The starting design is a 91-residue minibinder, modelled against a helical surface of a hemerythrin-like domain-containing protein from Paenibacillus.

Target: MTTKANLQLSLGRLRDDHSKLREAAARAFRLADAVKNCPEAIDWTRIRQVEQCAAELGTELVRHGKWEDEELFPLLTELFPIERHPDLPTSLWMLEKAHQTADQCYRAYVHDMQAYCELRDEQLLRLGMTELIHVCRLVRRQLEEETELLIPMCELRTSM

Starting design: MSERERIERIIDRVLEKEGIRELPPPAKRVLLFSLLMIRDVFDLSDEELEHLLERGFEVFGPDLDDEAAWYLLDVFLFGGGDPLRRPFFRR

Folding the sequences together gives this model.
């Protein structure tokens, strides 16, 4: 596959992944915020809805981050040599760390929700919702940084 | 003024207070990104961000680097208190 064609595919996937992640994060945020702020209206149907949206977000987050770390970032490193782009390695390292941070926060959410389901401690539910809200905000910030860094790089090479 | 420029000025102000001439550019970029993430997650004011950064330099001294900046972010997200005491062992 040609370098230009490979970058065009990457730009398309980047935009598609961003759209899916923004939508999933927005939905998970709305549900988690509602549960956190109205605990007296909580039932298992609402908790199940949150968990389903969170699982979709978690799946898309892992898929997107893995693709970037294993395929996109190595491609960009090859195409934008450090001699001309000395800040790129640090910027990609930051995004890899952001993937790890969001993943760690999501795993904390899963762990605390499992504990909530076993113990039925309302404090654990609030903690889990707070952690999921944090994941959603981390995802939004990550996507902003990717939009500012990665999309222009892909567009620059494809428009030349 | 953009959010990045506002946070960069916070960094520069704290560096001046600490008597630090300048961070290495990679460390400054990582710190800026970490502070943006912290501000978004916790909805912090400029004053709260400045205080947090001052605590970071108290903890790590003038050698605050890119890894220490990420450690600060991890502790803030998962620790809630003293940044040096929050364990990451649940990771």

Binder helix 2 supplies most of the interface, running from target T90 and M94, past R141, to H134. Helix 1 brings charged side chains near target R141, E145 and E148, while helix 4 rests aromatic rings on target W93, K97 and Q104. All structures and binding effects here are computed, not measured. Mutations always refer to the binder, and each mutant is compared with the current lead, initially the starting design.

What does W70H do to the helix 4 tryptophan that lies against target W93 and K97?

Prediction: It is expected to hurt binding. H70 reaches the same residues, but the binder shifts: its P26 leaves target T90, and its R29 trades a hydrogen bond to S91 for a salt bridge with D87. The smaller, more polar ring probably anchors this patch less well.

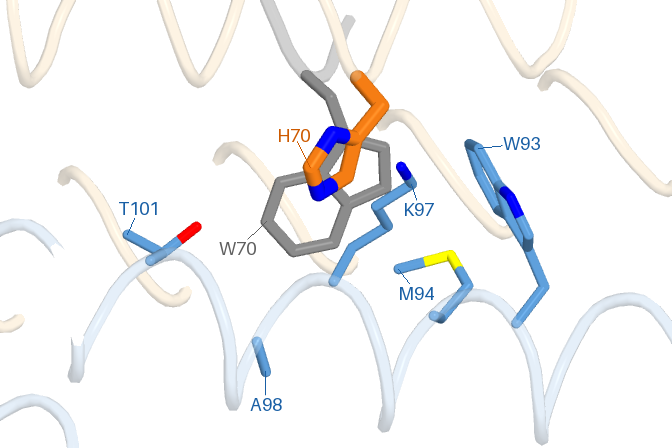
W70H near target W93, K97 and A98, with the old side chain gray, the new one orange and target residues blue. Throughout, dashed lines are the polar contacts of just the one model drawn; the text goes by what most predictions agree on, which may be fewer bonds.

Binder V41 packs against target H134 and L138 and has a backbone hydrogen bond to R137. How does V41E fare?

Prediction: It is a far poorer predicted binder, with no reliable placement on the target. Despite the nearby arginine, a carboxylate is probably costly to bury against leucine.

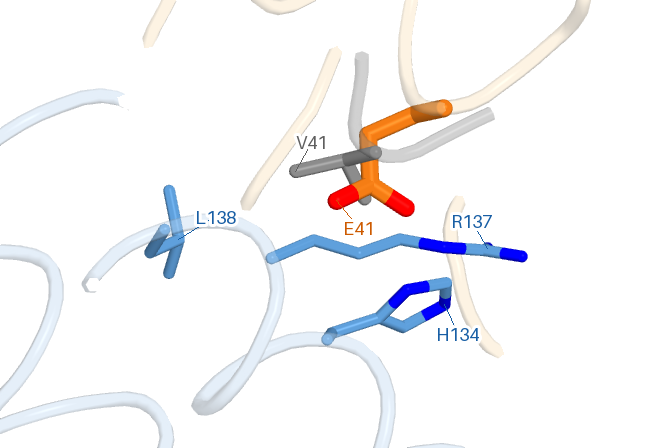
V41E with target H134, R137 and L138.

Binder D40 forms a salt bridge with target R141. What follows from D40G?

Prediction: Binding is predicted to diminish. Glycine only grazes target R137 and R140, and binder E3 also loses its bridge to R141. Leaving that arginine without these acidic partners is the likely cost.

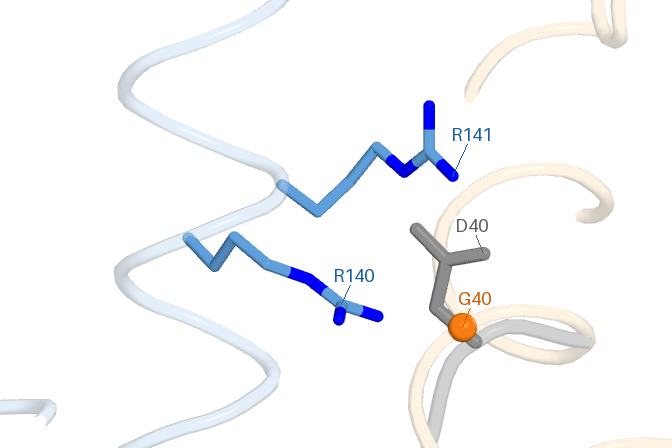
D40G with target R140 and R141.

Binder L73, in helix 4, has no consistent contact with the target. What is the effect of L73N?

Prediction: The mutation is predicted to boost binding, and this mutant becomes the current lead. N73 makes no lasting contact either, and binder P26 comes away from target T90. The contacts do not explain the gain.

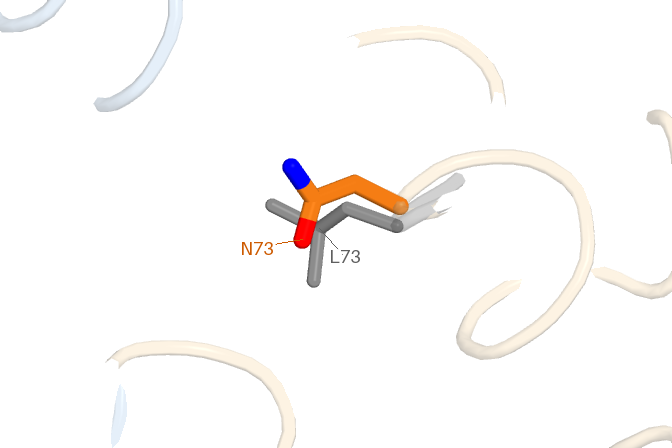
L73N, with no target residue close enough to draw.

Binder F33 sits among target M94, A98, R141 and E145. What happens with F33M?

Prediction: It is expected to hurt binding. Methionine keeps M94 and E145 but loses A98 and R141. Binder D43 gains a salt bridge with target R137, while the E3 bridge to R141 and the R29 hydrogen bond to S91 disappear. A flexible chain probably fills this site less well than a flat ring.

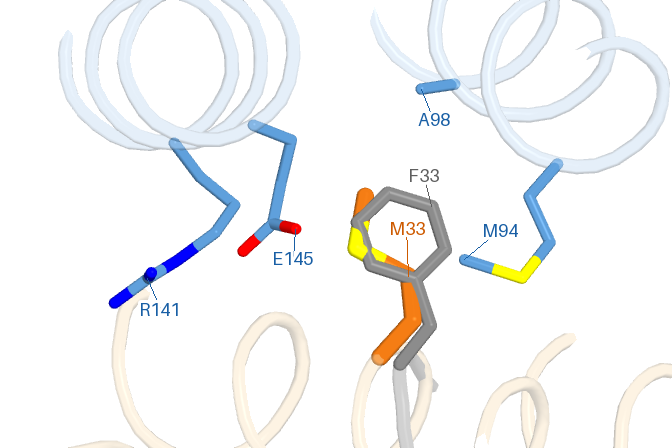
F33M with target M94, A98, R141 and E145.

In the current lead, binder R29 leans on target D87 and hydrogen-bonds to S91. Where does R29H leave the design?

Prediction: Expected binding is about the same, and the lead is unchanged. Histidine keeps the S91 bond and packs against M94 instead of D87, suggesting that arginine's length and charge are dispensable here.

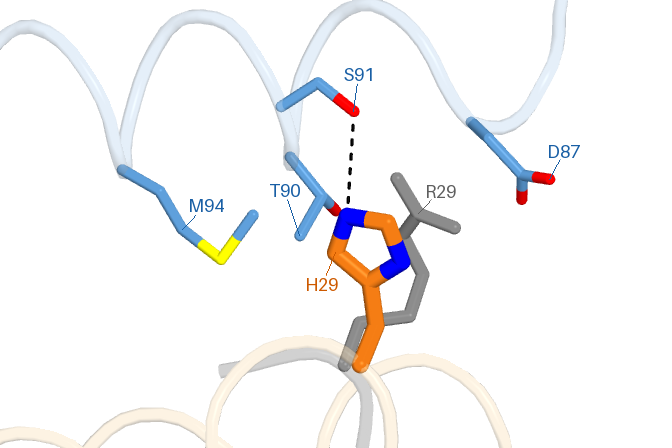
R29H with target D87, T90, S91 and M94.

How does F33W change the fit of the ring that touches target M94, A98, R141 and E145?

Prediction: It is predicted to diminish binding sharply. Tryptophan retains M94 and E145 and reaches L95, but gives up A98 and R141, while binder M37 loses target T101. The larger ring may be too bulky to seat as phenylalanine does.

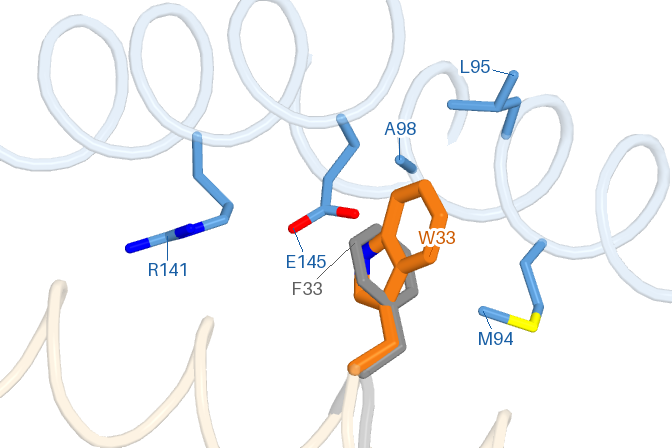
F33W with target M94, L95, A98, R141 and E145.

And F33Y, which adds a hydroxyl to that same phenylalanine?

Prediction: This is a poorer predicted binder. Tyrosine touches the same target residues, yet binder E3 loses its bridge to R141 and binder R29 its bond to S91. The hydroxyl may nudge the helix, which would suggest a site closely matched to phenylalanine.

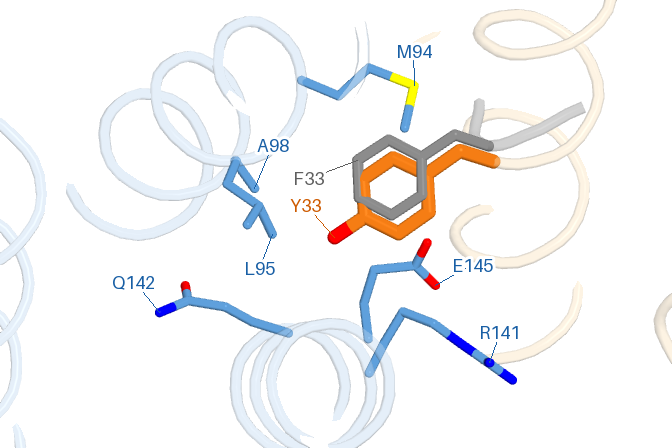
F33Y with target M94, A98, R141, Q142 and E145.

Binder L36 rests against target R141. What comes of L36Q?

Prediction: Expected binding declines. Glutamine still touches R141, but the bridge from binder E3 is lost, as is the contact of binder R29 with target D87. Leucine is probably the better cover for the nonpolar stretch of the arginine side chain.

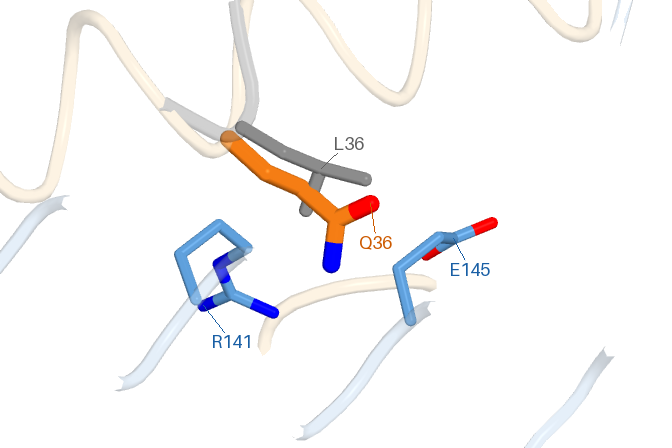
L36Q with target R141 and E145.

D40N puts an amide in place of the carboxylate paired with target R141. What is the result?

Prediction: It is expected to hurt binding badly, and no convincing complex emerges. Asparagine has nearly the shape of aspartate, so this result and D40G both point to the negative charge. Why asparagine fares worse than glycine is unclear.

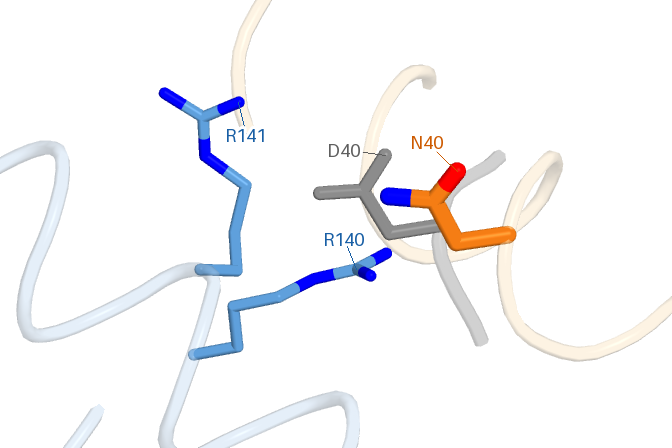
D40N with target R140 and R141.

In the current lead, binder M37 touches target T101, while L53 and E54 in helix 3 have no regular target partners. What does M37Q/L53A/E54R do?

Prediction: The combination is a better predicted binder and takes over as the lead, retaining L73N. Q37 packs against target L138, A53 and R54 stay off the interface, and binder V30 loses target M94. Glutamine may suit a spot bordered by both polar and nonpolar groups, but no single mutation can be credited.

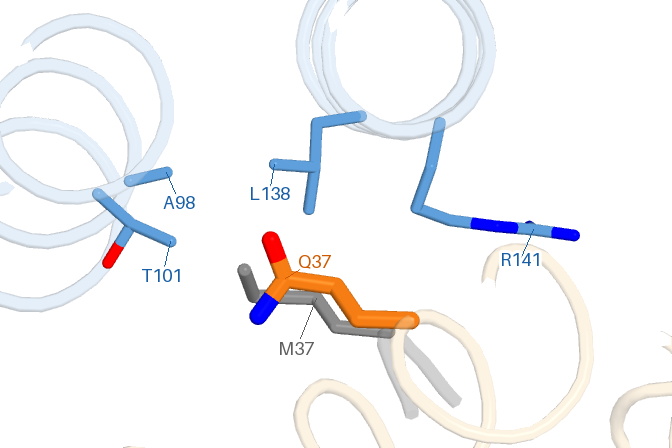
M37Q with target A98, T101, L138 and R141.

Binder F76, in helix 4, makes no persistent target contact. How does F76I compare?

Prediction: It is expected to help binding and joins the mutations carried in the current lead. I76 also stays off the target. An effect on the binder's own packing is possible, but the contacts offer no explanation.

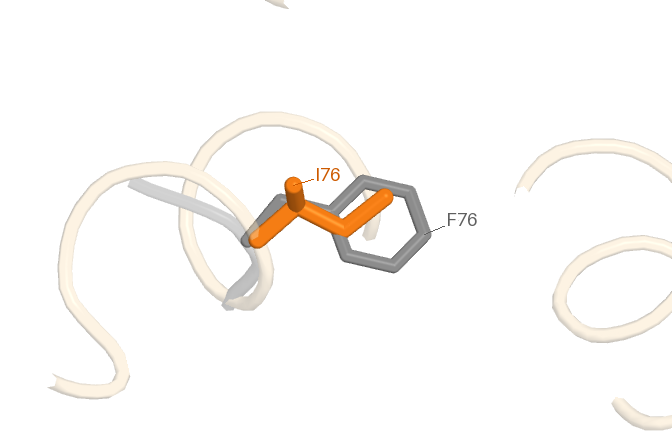
F76I, with no target residue near enough to show.

Binder F78 now lies against target T101, Q104 and C105. What does F78Y bring?

Prediction: It is predicted to diminish binding. Tyrosine stays on T101 and Q104 and hydrogen-bonds to the T101 backbone, but loses C105. The new bond may not repay the lost nonpolar packing.

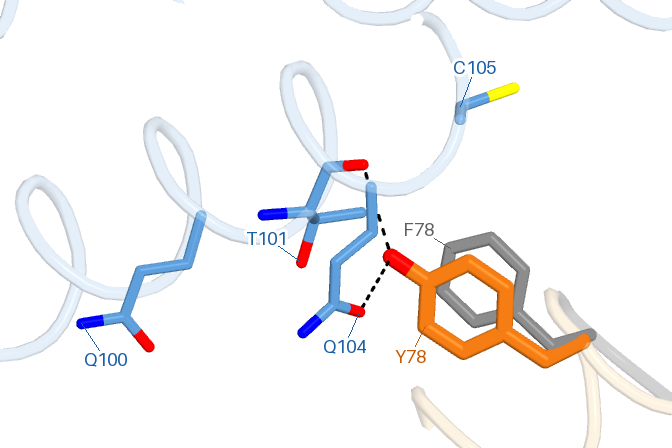
F78Y with target Q100, T101, Q104 and C105.

Binder V30 touches target W93, F33 occupies its site by M94 and A98, and the loop residue D43 has no steady partner. What happens with V30A/F33M/D43E?

Prediction: This is a much poorer predicted binder, with no dependable binding arrangement. F33M was unfavorable alone in an earlier lead, and shortening V30 may weaken the same face further, though the contributions cannot be separated.

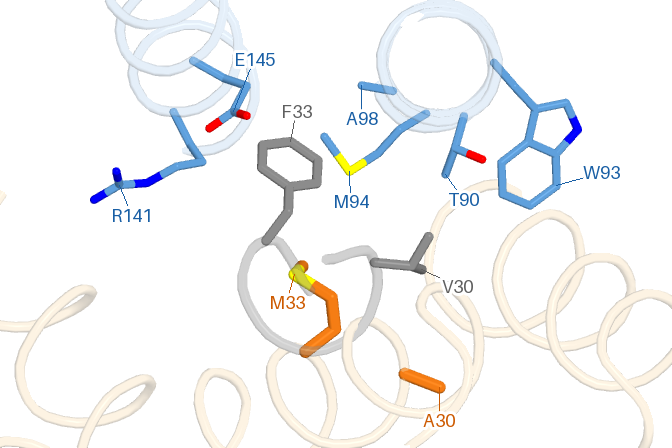
V30A and F33M, laid onto the earlier design's pose, with target T90, W93, M94, A98, R141 and E145.

Binder E3 forms a salt bridge with target R141, whereas P25 and A27 make no consistent contact. How does E3V/P25S/A27S perform?

Prediction: The set is expected to hurt binding. V3 and S27 have no lasting partners, while S25 hydrogen-bonds to target D87. Binder P26, R29 and D66 pick up target D87, M94 and W93, respectively. Losing the salt bridge may outweigh these additions, but E3V is not tested alone.

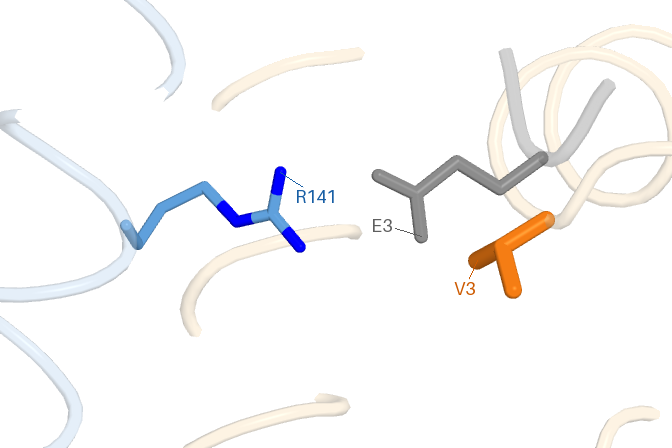
E3V with target R141.

Binder F42 packs against target H134. What is the effect of F42Q?

Prediction: Expected binding falls steeply, and the binder can no longer be placed with confidence. A flexible amide probably cannot replace the broad nonpolar ring at this end of helix 2.

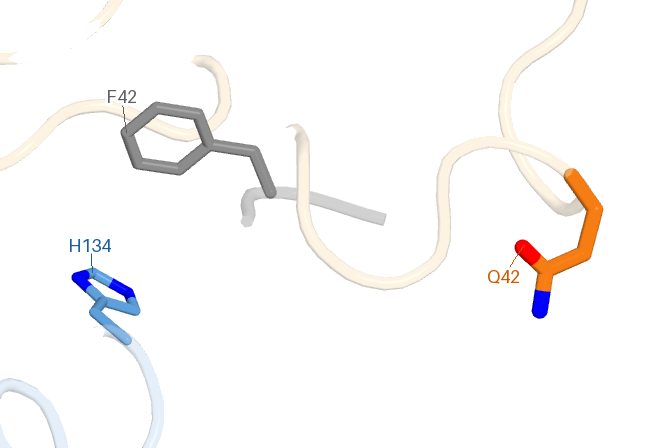
F42Q, laid onto the earlier design's pose, with target H134.

Binder P26 touches target T90 in the current lead. What does P26S do?

Prediction: Predicted binding is essentially unchanged, and the mutation is not kept. Serine still meets T90, and binder D66 gains contact with target W93. This edge of the interface seems not to require proline.

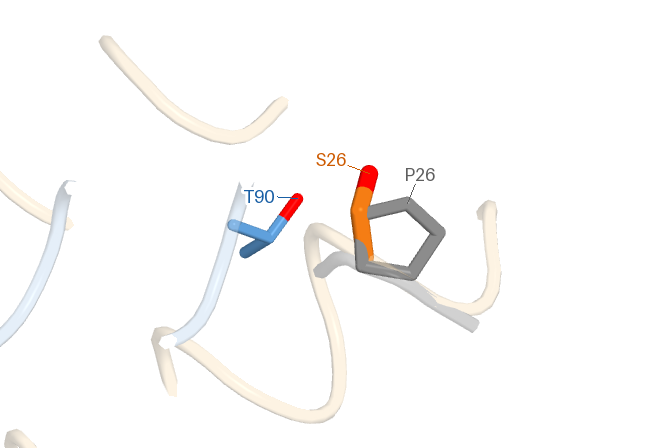
P26S with target T90.

Binder R29 hydrogen-bonds to target S91, F33 contacts M94, A98, R141 and E145, and F78 contacts T101, Q104 and C105. How does R29Q/F33Y/F78K fare?

Prediction: It is predicted to diminish binding. Q29 keeps the S91 bond and adds T90 and M94, Y33 keeps the phenylalanine's partners, and binder V30 regains M94. K78 hydrogen-bonds to Q104 but gives up the ring's packing. That loss and F33Y, previously unfavorable alone, are plausible causes that this mutant cannot distinguish.

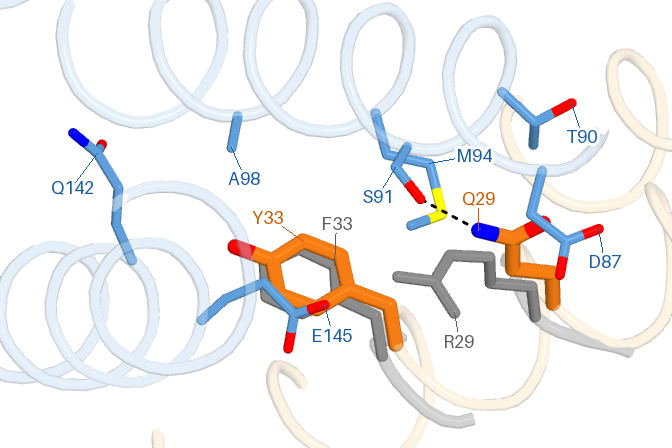
R29Q and F33Y with target D87, T90, S91, M94, A98 and E145.

The best design overall is M37Q/L53A/E54R/L73N/F76I, a far better predicted binder than the start, with a confidently modelled interface.

Final design: MSERERIERIIDRVLEKEGIRELPPPAKRVLLFSLLQIRDVFDLSDEELEHLARRGFEVFGPDLDDEAAWYLNDVILFGGGDPLRRPFFRR

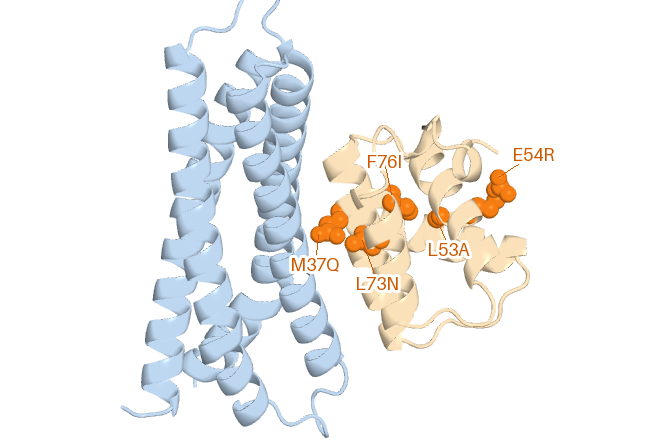
The whole final complex, with the target pale blue, the binder pale orange and side chains that differ from the start as orange spheres.

For this target, the predictions favor a nonpolar face on binder helix 2, supported by acidic partners for target R141. Binder position 33 prefers phenylalanine to methionine, tyrosine or tryptophan. L36 covers target R141, V41 packs against H134 and L138, and F42 meets H134. Position 40 appears to need a negative charge, and the E3 salt bridge is probably worth keeping, since several poorer predicted binders lose it. On helix 4, the predictions favor tryptophan at 70 against target W93 and K97, and phenylalanine at 78 against T101, Q104 and C105.

Binder positions 26 and 29 tolerate serine and histidine, respectively, and glutamine at 37 is accommodated alongside L53A/E54R. The predicted gains from L73N and F76I show that positions outside the interface also deserve attention. The changes to avoid, by these predictions, are neutralizing D40, putting polar or charged side chains at 36, 41 or 42, and giving up aromatic packing for an extra hydrogen bond.